A leucine sits on a helix lined with acidic residues, a greasy side chain in very polar company. It belongs to our target, a DUF4258 domain-containing protein from the TACK group, and the sequence here may be a single domain of that protein.

Target: MLKYTKHGKRRAVERGISEDMILEAILEPTYAYYDLSTGATVVFKKLDEKHLLVVYSREEDEVKVITTFITSVAQELIDRKLKSSVWVRVK

Starting nanobody: EVQLVESGGGVVQPGGSLRLSCAASGFTISRNWMYWYRQAAGIERELIARINLKGDTKYVDSVKGRFTISRDNSENTMYLQMNSLRAEDTGLYYCAKSDLVVGRGGPGLIWGQGTLVTVSS

That leucine is L27. In the starting complex, the binder's W33, S98 and L100 gather around it, CDR2 faces the target's E19 and D20, and CDR3 reaches toward the target's R58 and D61. Every structure and binding effect here is computed, not measured. Each round ranks a variant against the parent, the best design so far.

Round 1 pairs N32->M with L100->I, and the predicted binding verdict is much worse. The parent's N32, in CDR1, has no stable contact, while L100, in CDR3, nestles among the target's M1, L2, L23, L27 and V63. The variant cannot be placed reliably. Disturbing that hydrophobic cluster is a plausible cause, though the mutations cannot be separated.

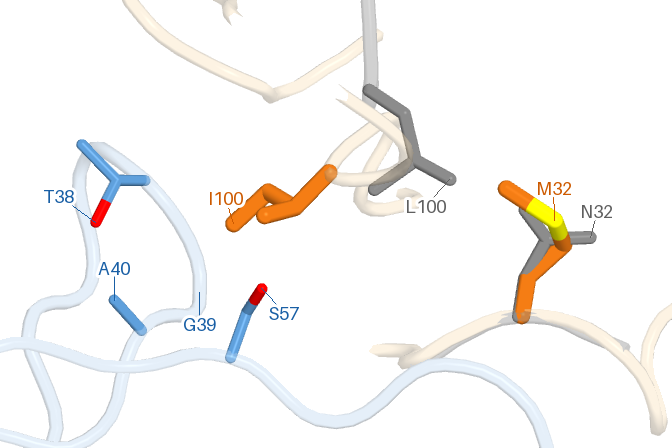
L100->I and N32->M near target T38, G39, A40 and S57, with the old binder overlaid on the new pose, old side chains gray, new ones orange and target residues blue. Throughout, dashed lines are the polar contacts of just the one model drawn; a bond that most other predictions lack is treated as absent in the text.

With V102->A in round 2, the binder is predicted to bind more avidly. Both side chains only graze the target's R58, but elsewhere in CDR3, G103 gains a backbone hydrogen bond to that arginine and P107 settles against target I26 and L27. The smaller residue may let the loop seat better. A102 joins the parent.

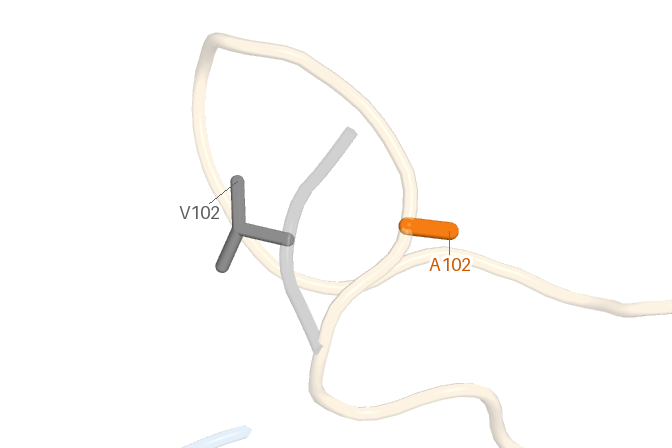
V102->A, with the old binder overlaid on the new pose and no target residue near enough to draw.

Under G105->R in round 3, computed affinity moves downward. The glycine has no lasting contact, whereas the arginine reaches target Y34. Despite other gains, the binder's W33 loses its hydrogen bond to target D20 and its contact with L23, so the trade may be a poor one.

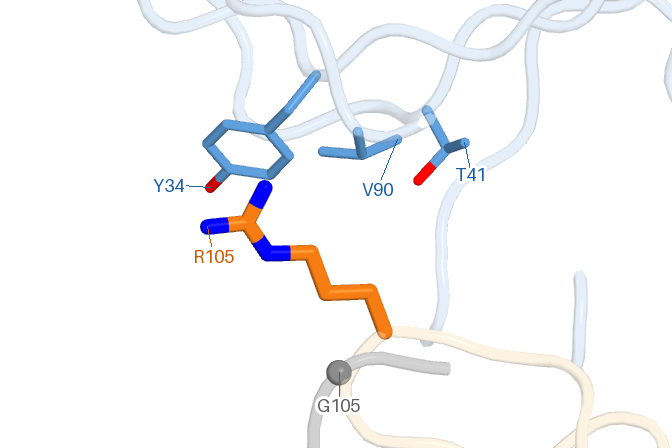
G105->R near target Y34, T41 and V90, with the old binder overlaid on the new pose.

Taken on its own, V101->I in round 4 appears binding-neutral in the prediction. Valine rests against the target's D61 and E62, and isoleucine adds target R58 without apparent benefit. The parent keeps valine.

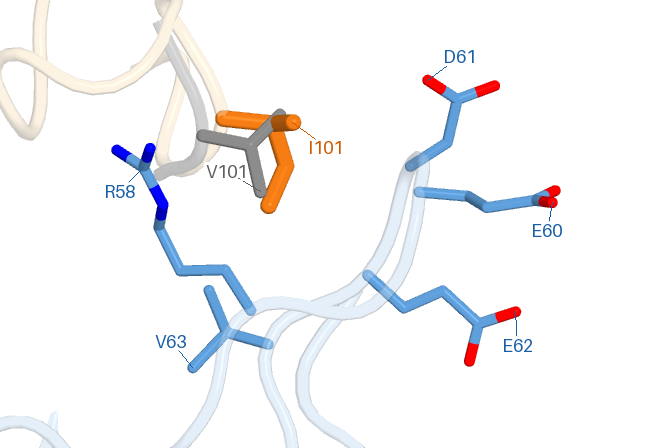
V101->I beside target R58, E60, D61, E62 and V63.

Round 5 brings N52->R and L53->R, and the modelled hold on the target is far looser. In the parent, both CDR2 residues touch target D20, with L53 also meeting E19 and L23. No dependable pose emerges for the variant. Positive charge ought to suit this acidic patch, but adjacent arginines may crowd or repel each other.

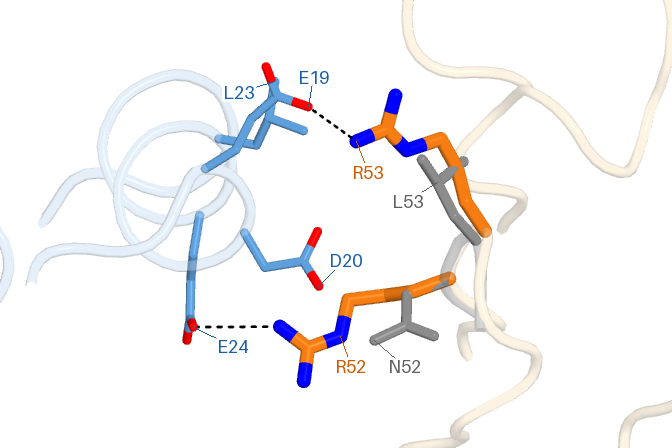
N52->R and L53->R near target E19, D20, L23 and E24, with the old binder overlaid on the new pose.

In the presence of R31->I, in round 6, predicted binding is sharply diminished. The binder's R31, in CDR1, has no steady partner on the target, yet replacing it leaves the pose uncertain. The contacts do not explain this result.

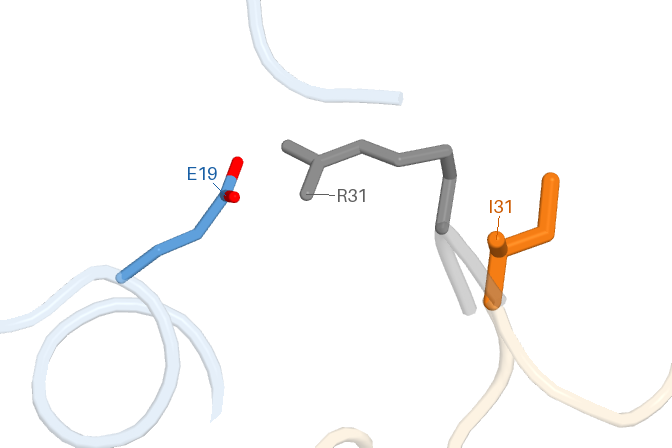
R31->I near target E19.

For L53->R with V101->L in round 7, the computed verdict is improved binding. Like the leucine it replaces, R53 touches target L23, but it also forms salt bridges with E19 and D20. L101 keeps valine's partners and adds target V63 and R58, with a backbone hydrogen bond to the latter. Elsewhere, binder R50 gains a salt bridge to target E28. Charge matching and fuller packing may both contribute, and both mutations carry forward.

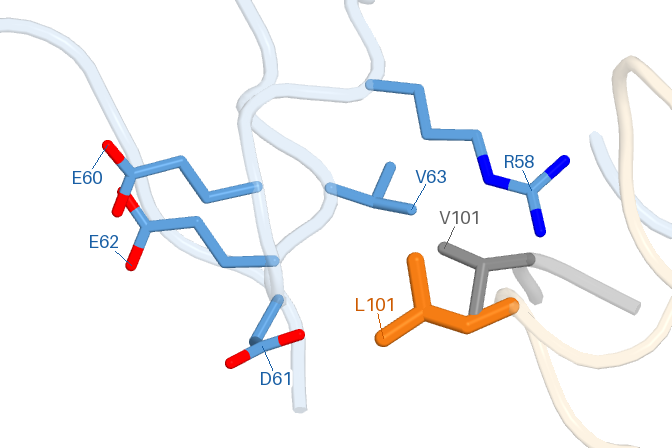
V101->L beside target R58, E60, D61, E62 and V63.

With L100->Y and P107->L in round 8, the binder is expected to bind far less avidly. Both original residues lean on target L27, and L100 also meets L2, L23 and V63. The variant has no trustworthy pose. Tyrosine may be too bulky here, or CDR3 may need proline's stiffness.

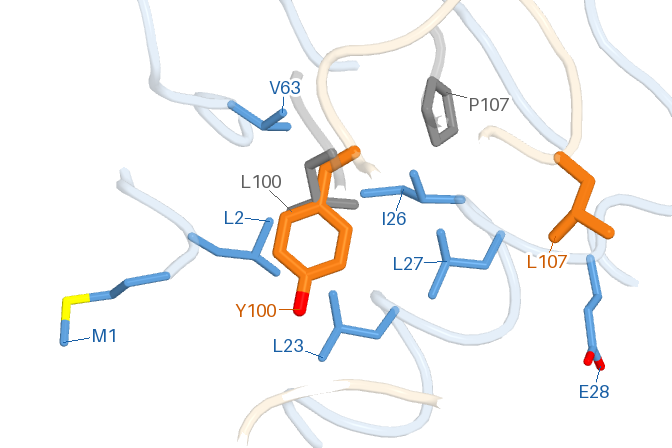
L100->Y and P107->L among target L2, L23, I26, L27 and V63.

Under Y35->N and L101->I in round 9, predicted affinity drops steeply. The binder's Y35 only brushes target L27, and asparagine makes no stable contact. Isoleucine preserves leucine's contacts except target V63. These small losses hardly explain so large a fall, so perhaps the tyrosine also supports the binder's own loops.

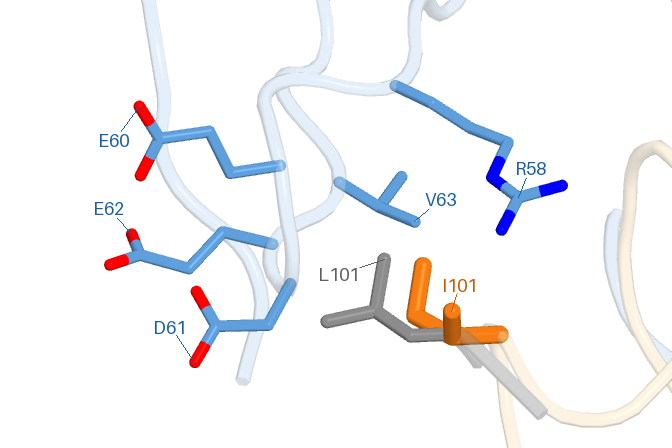
L101->I beside target R58, E60, D61, E62 and V63.

On its own, W33->Y in round 10 appears to disfavor modelled binding. Either CDR1 ring lies across the target's E24, L27 and E28. Around it, binder K58 switches its salt bridge from target E28 to E24, other polar contacts form, and binder L101 leaves target V63. No single change clearly accounts for the decline.

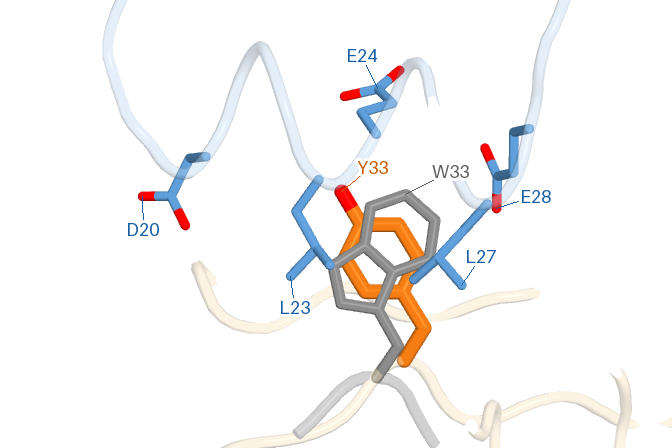
W33->Y against target D20, L23, E24, L27 and E28.

The changes in round 11 are A102->N and P107->Y, and the computed hold is much looser. The parent's A102 has no persistent contact, while P107 sits on target L27. The variant cannot be positioned with confidence, possibly because larger side chains disrupt the shape of CDR3.

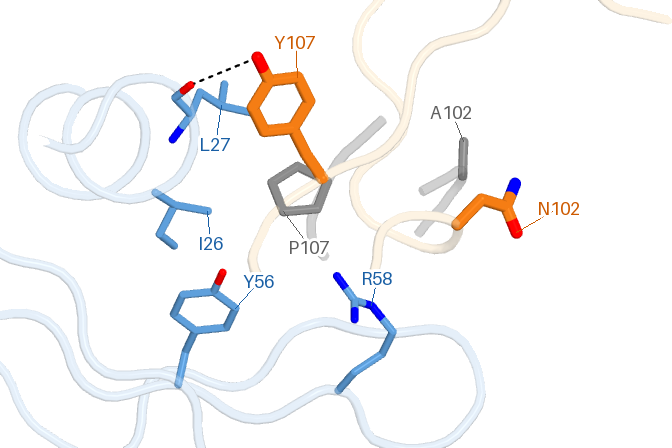
A102->N and P107->Y near target I26, L27, Y56 and R58.

With R53->K and P107->H present in round 12, predicted binding is diminished. Lysine keeps the positive charge but loses the salt bridges to target E19 and D20, and only skims L23. Histidine replaces proline's packing on target L27 with glancing contact at I26 and L27. Either loss could matter, and arginine's broad, forked tip may span the acids better than lysine can.

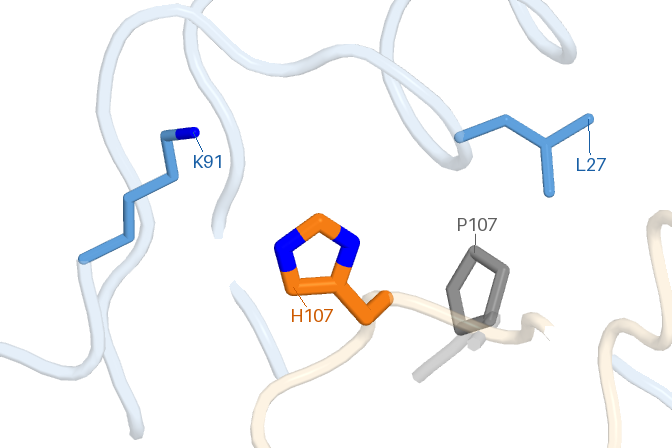
P107->H near target L27 and K91, with the old binder overlaid on the new pose.

Round 13 tries L101->V alone, and the predicted verdict is worse binding. Valine retains the backbone hydrogen bond to target R58 but gives up packing against that residue and V63. This isolates a benefit of leucine, probably from its longer reach and its branch point farther from the backbone.

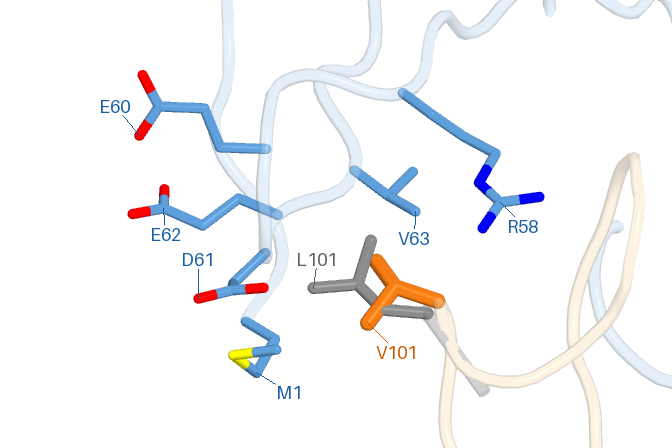
L101->V beside target R58, D61, E62 and V63.

With L100->Y and G103->E in round 14, the binder is modelled to bind much less avidly. The parent's L100 occupies the hydrophobic patch, and G103 bonds through its backbone to target R58. As in round 8, a variant carrying Y100 finds no convincing pose, which casts suspicion on tyrosine without isolating it.

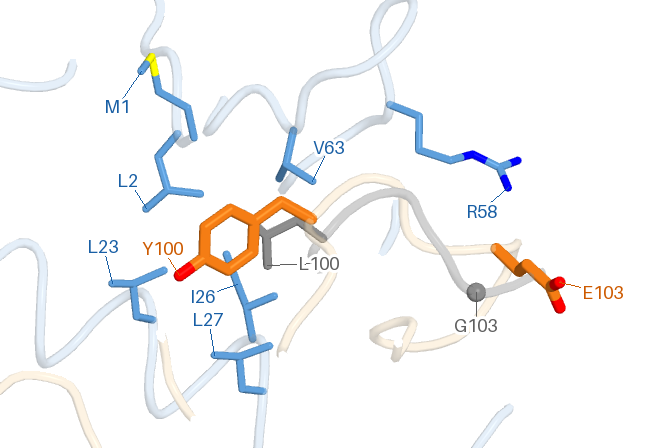
L100->Y and G103->E among target L2, L23, L27, R58 and V63.

Under the binder mutations K58->R and G103->E in round 15, computed affinity falls a long way. Binder position 58 trades a salt bridge with target E28 for one with E24, staying near the like charge of target K45. E103 keeps the backbone bond to target R58, but binder L100 and L101 both lose target V63. Glycine's flexibility may matter to the loop, although either mutation could be responsible.

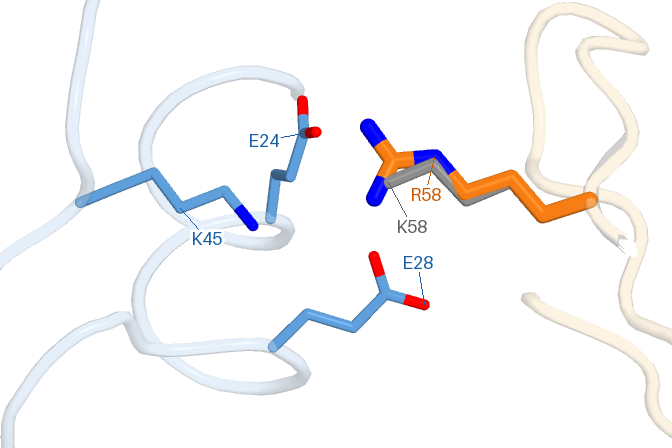
Binder K58->R near target E24, E28 and K45.

Taken together, W33->F and R53->N in round 16 are predicted to disfavor binding. Phenylalanine keeps tryptophan's partners and adds target L23. Asparagine offers a hydrogen bond to target D20 in place of salt bridges to E19 and D20, and binder L101 loses its backbone bond to target R58. The missing charge is a likely cost.

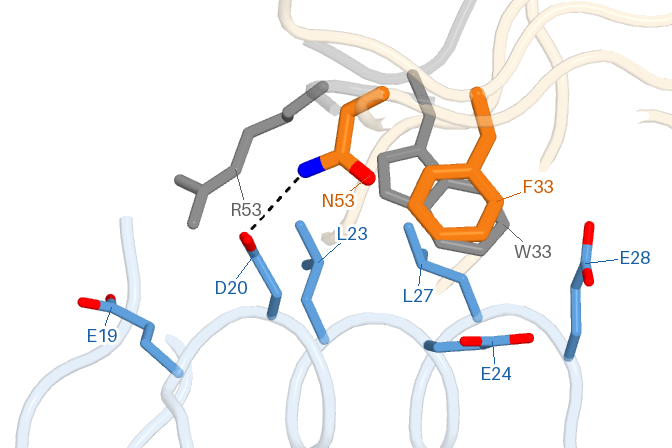
W33->F and R53->N against target E19, D20, L23, E24, L27 and E28.

Round 17 makes G106->A and P107->E, and the expected hold is far looser. The parent's glycine grazes target R58 and its proline rests on L27, but neither replacement keeps a steady contact. Binder G103 also loses its backbone bond. Glutamate seems ill suited to a hydrophobic spot on an acidic helix.

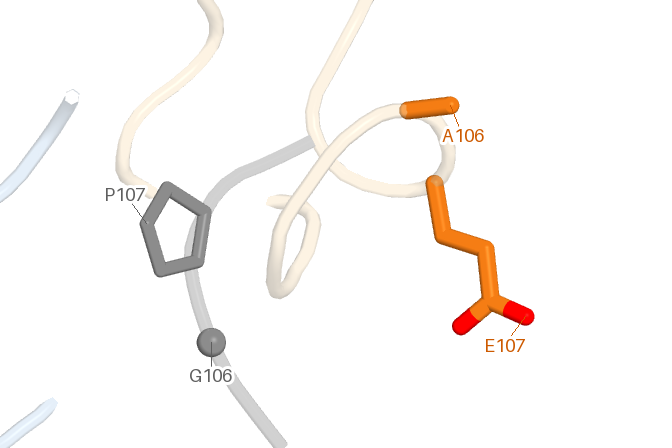
G106->A and P107->E, with the old binder overlaid on the new pose and no target residue near enough to draw.

In the presence of W33->F and G106->L, in round 18, computed binding is enhanced. F33 again adds target L23 to E24, L27 and E28. Where glycine merely brushes target R58, L106 reaches A32 and V90 on the target's strands. Binder Y35 gains a hydrogen bond to target E28, and binder R50 and K58 pair with target E24. Contact with target V63 is lost, so it seems dispensable. The new hydrophobic packing is an appealing explanation, but L106 is never tested alone. Both mutations are kept.

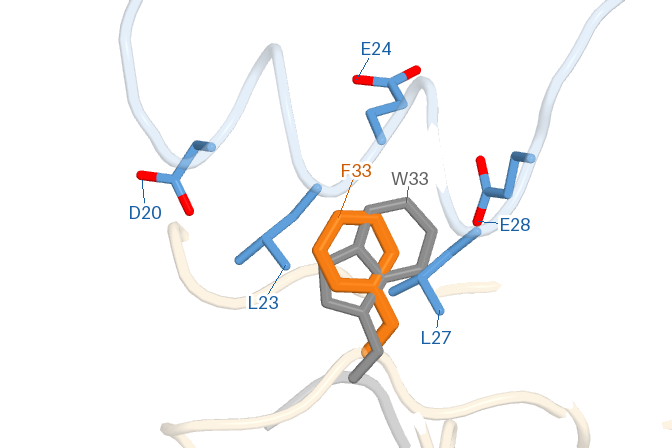
W33->F against target D20, L23, E24, L27 and E28.

The best design therefore carries W33->F, L53->R, V101->L, V102->A and G106->L. Its predicted binding ranks far above the start, with moderate confidence in the modelled interface.

Final nanobody: EVQLVESGGGVVQPGGSLRLSCAASGFTISRNFMYWYRQAAGIERELIARINRKGDTKYVDSVKGRFTISRDNSENTMYLQMNSLRAEDTGLYYCAKSDLLAGRGLPGLIWGQGTLVTVSS

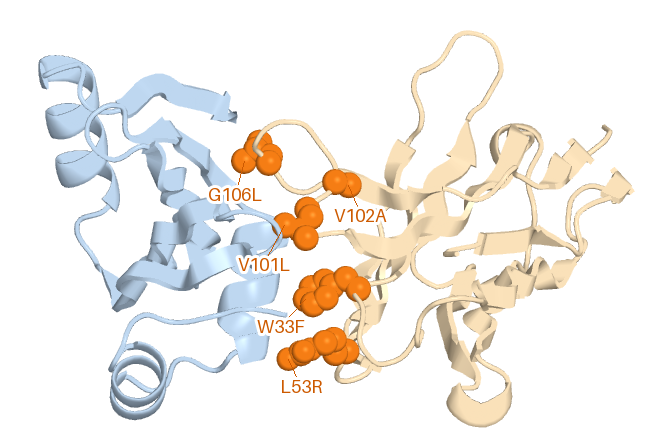
The final complex, with the target pale blue, the binder pale orange and side chains that differ from the start as orange spheres.

So what does this target want? The predictions favor a hydrophobic cover over its L23, I26 and L27, supplied by the binder's F33, L100 and P107. Around that cover, they favor partners for the target's acids: binder R53 for E19 and D20, and binder R50, K58 and Y35 for E24 and E28. In CDR3, they favor leucine at 101, a small alanine at 102, backbone hydrogen bonds from 101 and G103 to target R58 and, at least alongside F33, leucine at 106 reaching target A32 and V90.

The predictions argue against isoleucine at binder position 31, tyrosine at 33 and arginine at 105. Less certainly, since the evidence comes from paired mutations, they also discourage adjacent arginines at 52 and 53, and replacing the binder's Y35, R53, L100, G103 or P107.